User: The target is the divalent-cation tolerance protein CutA from Actinomycetes: MSDQLCTVTITAESAEWLAGFIRGLVSNRLAACGNVIPAVRSIYAWDGEVQDDPEALALIHTRAEHVAAIVARADAEHPYDTPQVLAMPITESHPGYRQWVIDQTEPLSDAATR

The starting nanobody, numbered sequentially along its chain, is: QVQLVESGGGSVQAGGSLRLSCAASGNISIISVMGWFRQAPGKEREGVAALTVRNGVTYYADSVKGRFTVSLDNAKNTVYLQMNSLKPEDTALYYCAARKKRLSPRMLNPNQYDYWGQGTQVTVSA

Expert: All structures and outcomes here are computed predictions, with no assay behind them.

User: The first candidate is R54Y/N55Y/S104N/R106G. In the binder's CDR2, R54 and N55 hydrogen-bond to the target's backbone within D75–Y80, and R54 pairs with D75. In CDR3, S104 hydrogen-bonds to the target's Y44 and E55, and R106 pairs with E13.

Expert: The modelled interface deteriorates sharply, leaving no reliable pose. Disturbing polar contacts in both loops may be too much, though no single mutation can be blamed.

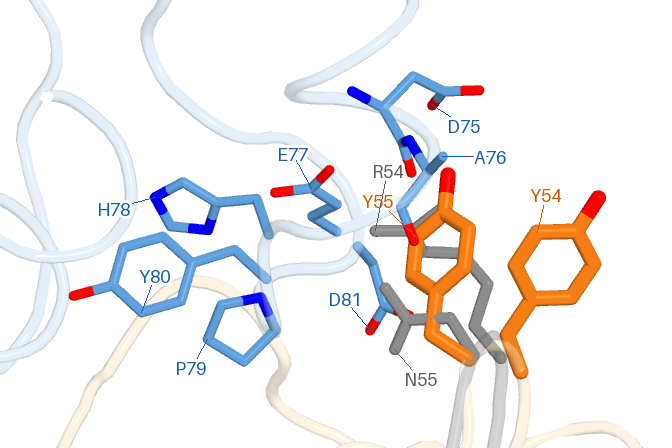
N55Y and R54Y overlaid on the starting pose near D75–D81, with old side chains gray, new ones orange and target residues blue. These views use one predicted model apiece and draw its polar contacts as dashes; the text follows the consensus of the predictions, so the two can differ.

User: What about R54V/L103M? R54 holds the target's backbone, while CDR3's L103 rests against the target's Y44, W46 and T82.

Expert: Again the modelled interface deteriorates badly, with no dependable placement. Valine cannot supply side-chain hydrogen bonds, a plausible cause, but methionine may contribute.

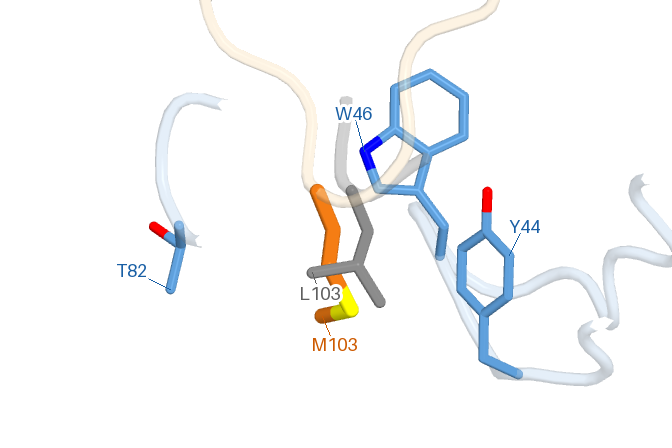
L103M beside target Y44, W46 and T82.

User: And T52Y/R106K? CDR2's T52 touches the target's P79; R106 binds E13 and the P54 backbone.

Expert: The modelled interface deteriorates greatly, and the pose is uncertain. Lysine keeps the charge, so tyrosine's bulk is a suspect, though it is not tested alone.

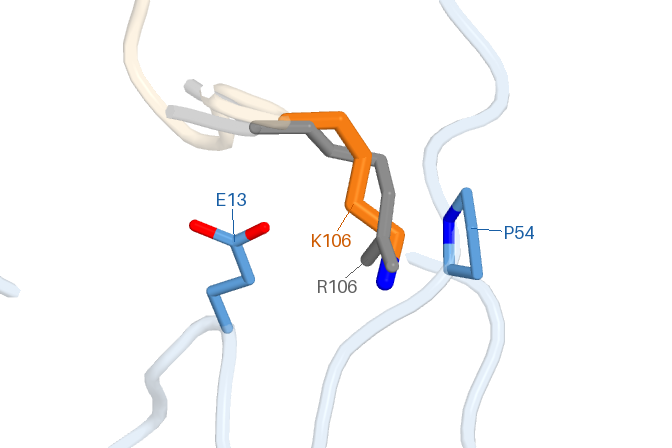
R106K near target E13 and P54.

User: Take M107I. This CDR3 methionine lies against the target's P79, and its backbone hydrogen-bonds to E13.

Expert: The modelled interface deteriorates. The backbone bond survives but the P79 contact goes, and branched isoleucine seems to offer nothing in exchange.

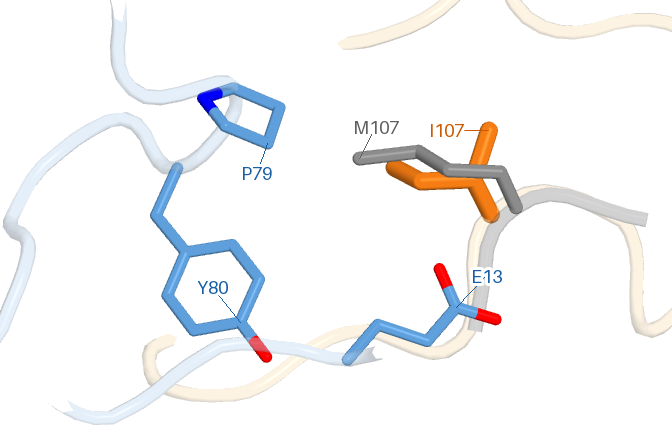
M107I with target E13, P79 and Y80.

User: How does S104D/R106F fare? S104 sits among the target's Y44, E55 and Y80, and R106 forms a salt bridge with E13.

Expert: The modelled interface deteriorates severely, and no trustworthy pose emerges. Adding a negative charge and removing a positive one probably suits this acidic surface poorly.

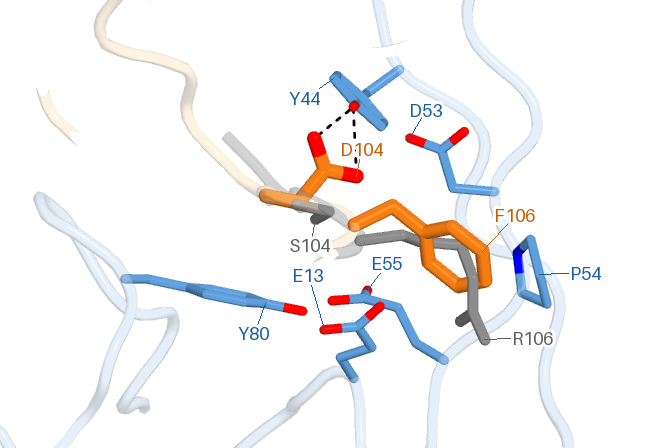
S104D and R106F near target E13, Y44 and E55.

User: Consider S104Y, replacing that serine and its hydrogen bonds to Y44 and E55.

Expert: The modelled interface improves, making this the incumbent. Y104 trades those bonds for one to the target's Q84 and nestles against S42, Y44, E55 and Y80. It likely fills space that serine leaves empty.

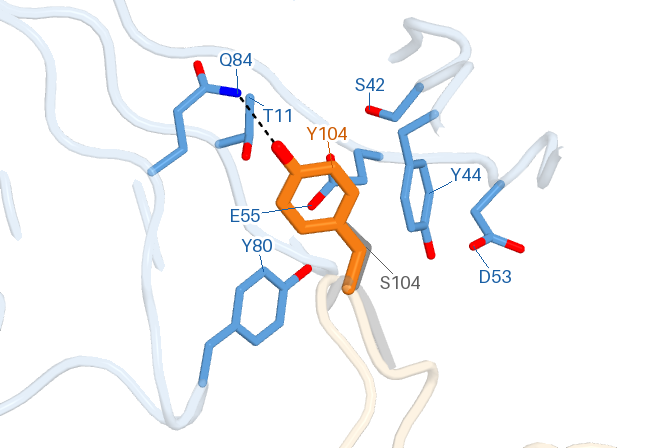
S104Y among target S42, Y44, E55, Y80 and Q84.

User: Next is S32N/R54N/R102S/L108V. CDR1's S32 grazes the target's D81, and R54 now pairs with both D75 and D81. In CDR3, R102 binds Q51 and D53, while L108 has no lasting contact.

Expert: The modelled interface deteriorates so far that no pose is credible. Losing two arginines that face acidic residues may explain it.

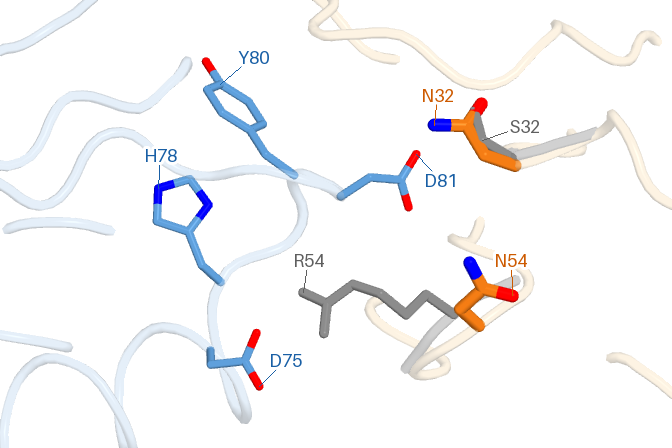
R54N and S32N overlaid on the incumbent's pose near target D75 and D81.

User: What does N55Q do? The asparagine hydrogen-bonds to the target's backbone at A76 and H78.

Expert: The modelled interface deteriorates steeply. Q55 bonds to the backbone of H78, P79 and Y80, while its neighbour R54 loses its bonds to H78 and Y80. The longer amide apparently competes for the same sites.

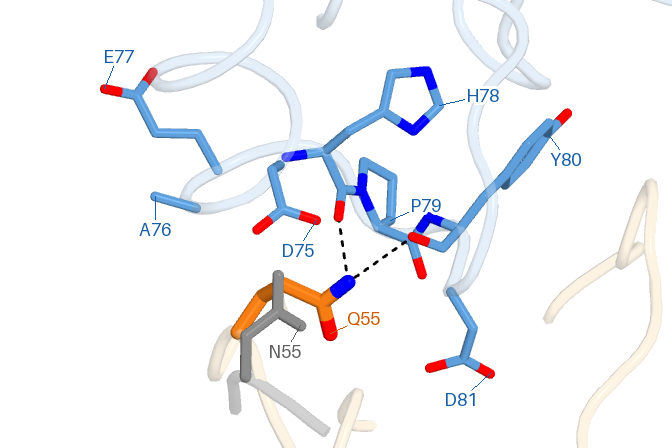
N55Q beside target A76, H78, P79 and Y80.

User: And Y104L/L108D? Y104 reaches the target's Q84; L108 makes no consistent contact.

Expert: Here the modelled interface deteriorates. L104 still lies against Y44, E55 and Y80 but cannot bond to Q84, and D108 brings negative charge near the target's E13. Either could matter. The binder's K101, R102 and M107 also lose contacts.

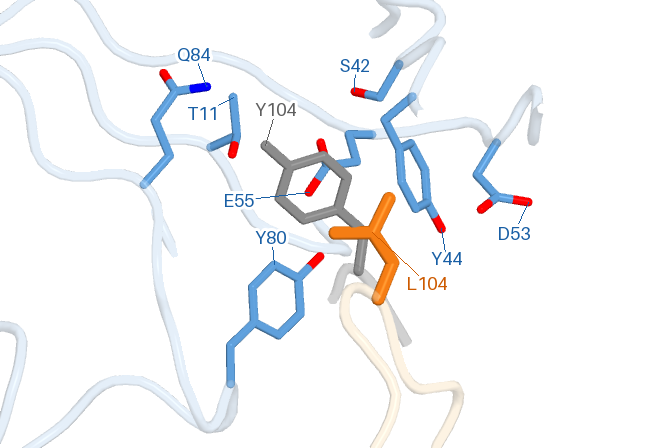
Y104L with target Y44, E55, Y80 and Q84.

User: Then comes L103V/Y104M/R106Y/L108F. L103 touches the target's Y44 and W46, Y104 bonds to Q84, R106 holds E13 and P54, and L108 has no regular partner.

Expert: The modelled interface deteriorates drastically, without a convincing pose. Three contacting residues change together, so the cause stays unclear.

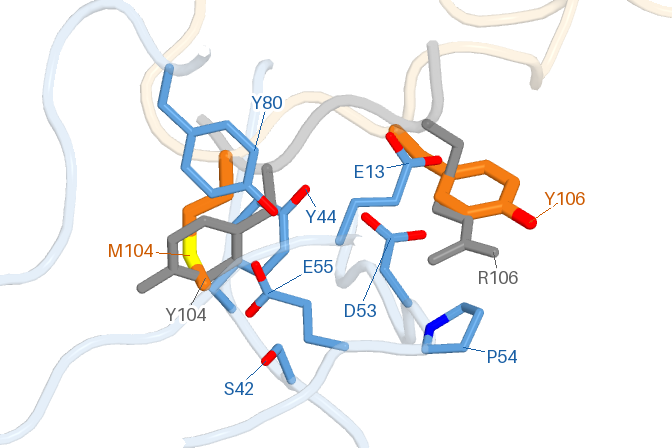
Y104M and R106Y near target E13, Y44 and E55.

User: What about N55D, at the asparagine that binds the A76 and H78 backbone?

Expert: The modelled interface deteriorates heavily, and the binder has no clear placement. Aspartate matches asparagine's size but cannot donate side-chain hydrogen bonds, and backbone carbonyls and nearby acids probably repel it.

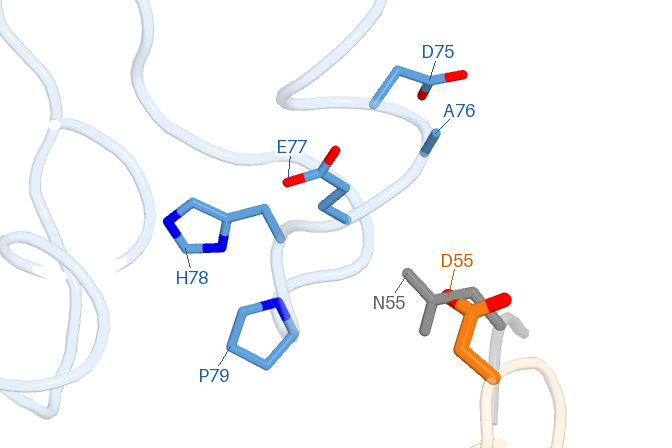
N55D near target D75–P79.

User: Consider Y104K/R106Q. Y104 fills the site between the target's Y44 and Y80 and bonds to Q84; R106 pairs with E13.

Expert: The modelled interface improves, and this pair enters the incumbent. K104 keeps the packing and the Q84 bond, adding a hydrogen bond to T11 and a salt bridge with E55. Q106 touches E13 and P54 without a salt bridge. Lysine's long stem and charged tip seem well matched to the site, though the two mutations share the credit.

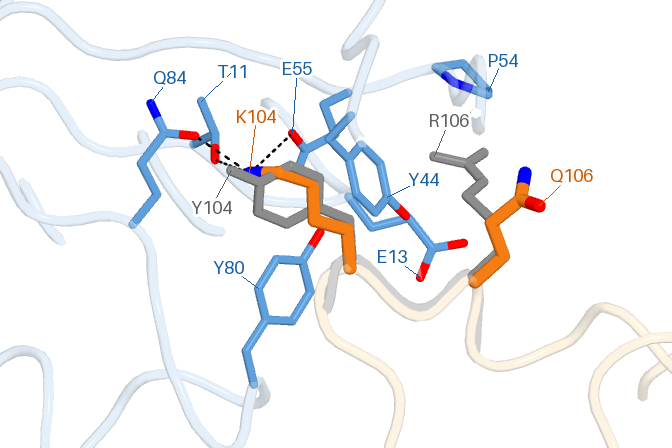
Y104K and R106Q with target T11, E13, E55 and Q84.

User: How about V57L/Q106S? CDR2's V57 rests on the target's P79, and Q106 on E13 and P54.

Expert: The modelled interface deteriorates markedly. L57 shifts to the target's E77, and S106 hydrogen-bonds to E13 but gives up its packing. The new contacts may not repay those lost.

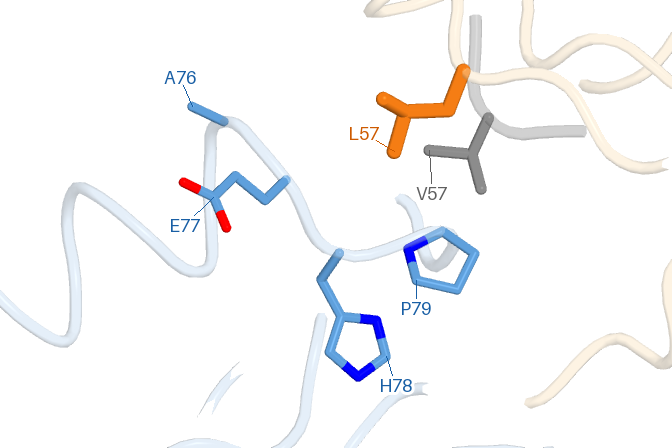
V57L near target E77 and P79.

User: And L103F, where leucine meets the target's Y44, W46 and T82?

Expert: The modelled interface deteriorates considerably. F103 touches the same residues, but the binder's R54 loses its D75 salt bridge and its packing against D81. Perhaps the larger ring nudges the whole binder.

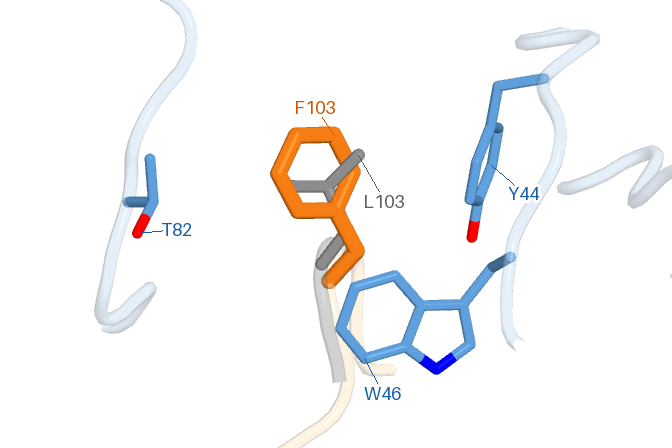
L103F against target Y44, W46 and T82.

User: Take L103Y/K104R. L103 occupies that same aromatic patch, while K104 binds the target's T11, E55 and Q84.

Expert: The modelled interface deteriorates substantially. Y103 keeps leucine's partners, and R104 retains E55 and Q84 but misses T11. The binder's R54, K101 and M107 each lose a contact. A ring at 103 may again be disruptive, so arginine's share is uncertain.

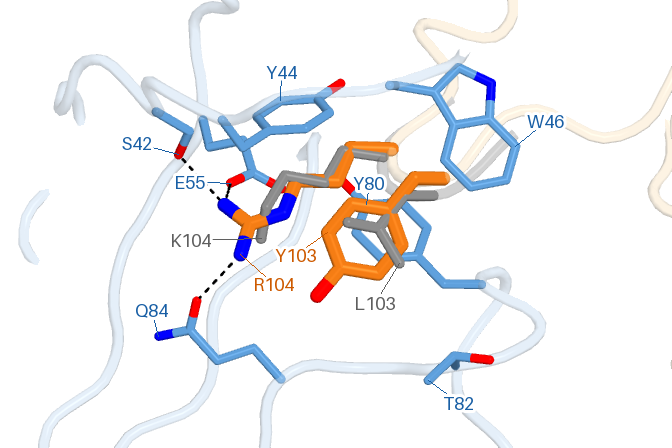
K104R and L103Y near target Y44, W46, E55 and Q84.

User: What happens with R54K/V57A? R54 binds the target's D75, H78 and Y80 backbone and pairs with D75 and D81; V57 touches P79.

Expert: The modelled interface holds roughly level, and the incumbent stays. K54 keeps all the backbone bonds without the salt bridges, A57 only brushes P79, and N55 gains a bond to the E77 backbone. This suggests that donating hydrogen bonds matters more at 54 than pairing charges.

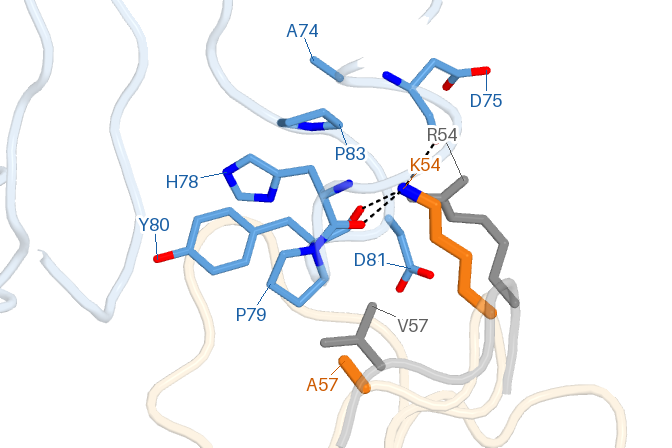
R54K and V57A near target D75, H78, P79 and Y80.

User: And V57L/R102Y? V57 contacts the target's P79, and R102 hydrogen-bonds to Q51.

Expert: The modelled interface deteriorates sharply. L57 stays on P79 this time, while Y102 leans on W46 in place of bonding to Q51. Losing that bond and a positive charge may hurt, but V57L features in an earlier large setback too.

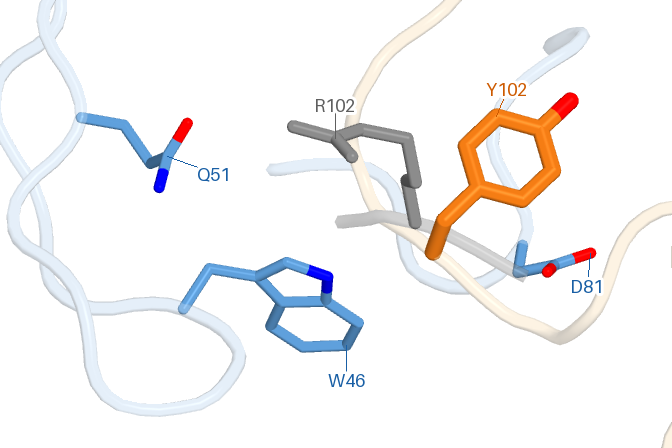
R102Y near target W46, Q51 and D81.

User: What about S29D/V33Y/R99I/M107S? CDR1's S29 and V33 and CDR3's R99 have no persistent target contacts. M107 touches P79 and bonds to E13 through its backbone.

Expert: The modelled interface improves, giving a new incumbent. S107 keeps the backbone bond and adds a side-chain hydrogen bond to E13, which may offset leaving P79. Y33 lightly touches E13, P79 and Y80, while D29 and I99 stay out of contact. Elsewhere, the binder's N55, R102 and Q106 gain contacts as R54 and Y59 lose some. No mutation can be credited individually.

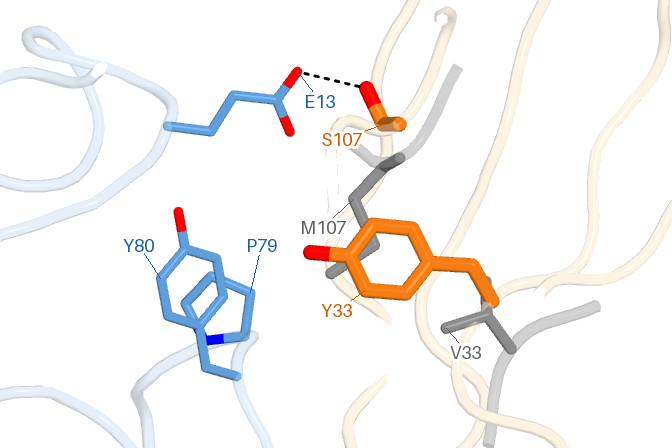
M107S and V33Y near target E13, P79 and Y80.

User: Which design is best overall?

Expert: The incumbent, carrying S29D/V33Y/R99I/S104K/R106Q/M107S. Its modelled interface is confidently placed and far better than the start's: QVQLVESGGGSVQAGGSLRLSCAASGNIDIISYMGWFRQAPGKEREGVAALTVRNGVTYYADSVKGRFTVSLDNAKNTVYLQMNSLKPEDTALYYCAAIKKRLKPQSLNPNQYDYWGQGTQVTVSA

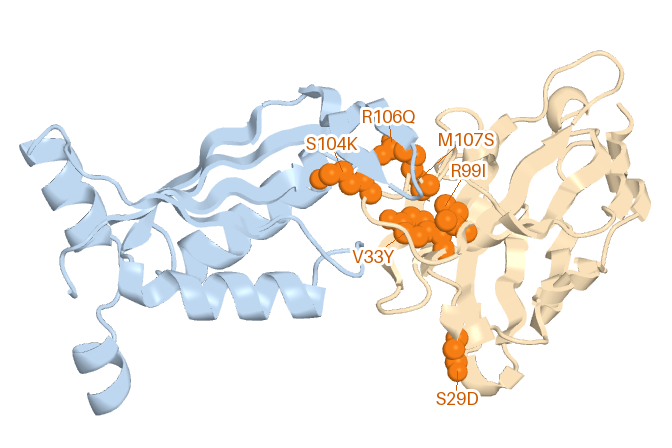
The final complex, with the target pale blue, the binder pale orange and the changed side chains as orange spheres.

User: What does this target want from a binder?

Expert: The predictions favor two anchors. In CDR2, a long hydrogen-bond donor at 54, arginine or possibly lysine, joins asparagine at 55 in gripping the target's D75–Y80 backbone, while modest side chains at 52 and 57 rest on P79.

In CDR3, they favor leucine at 103 against the target's Y44, W46 and T82, and a long, polar-tipped residue at 104 that reaches Q84, with lysine also engaging T11 and E55. Around these, K101 meets the target's D81, R102 meets W46 and Q51, P105 meets Y80, Q106 meets D53 and P54, and S107 meets E13.

They disfavor glutamine or aspartate at 55, phenylalanine at 103 and isoleucine at 107. With less certainty, because those mutations come in combinations, they also argue against tyrosine at 103, extra bulk at 52 or 57, and negative charge near the target's E13 or E55.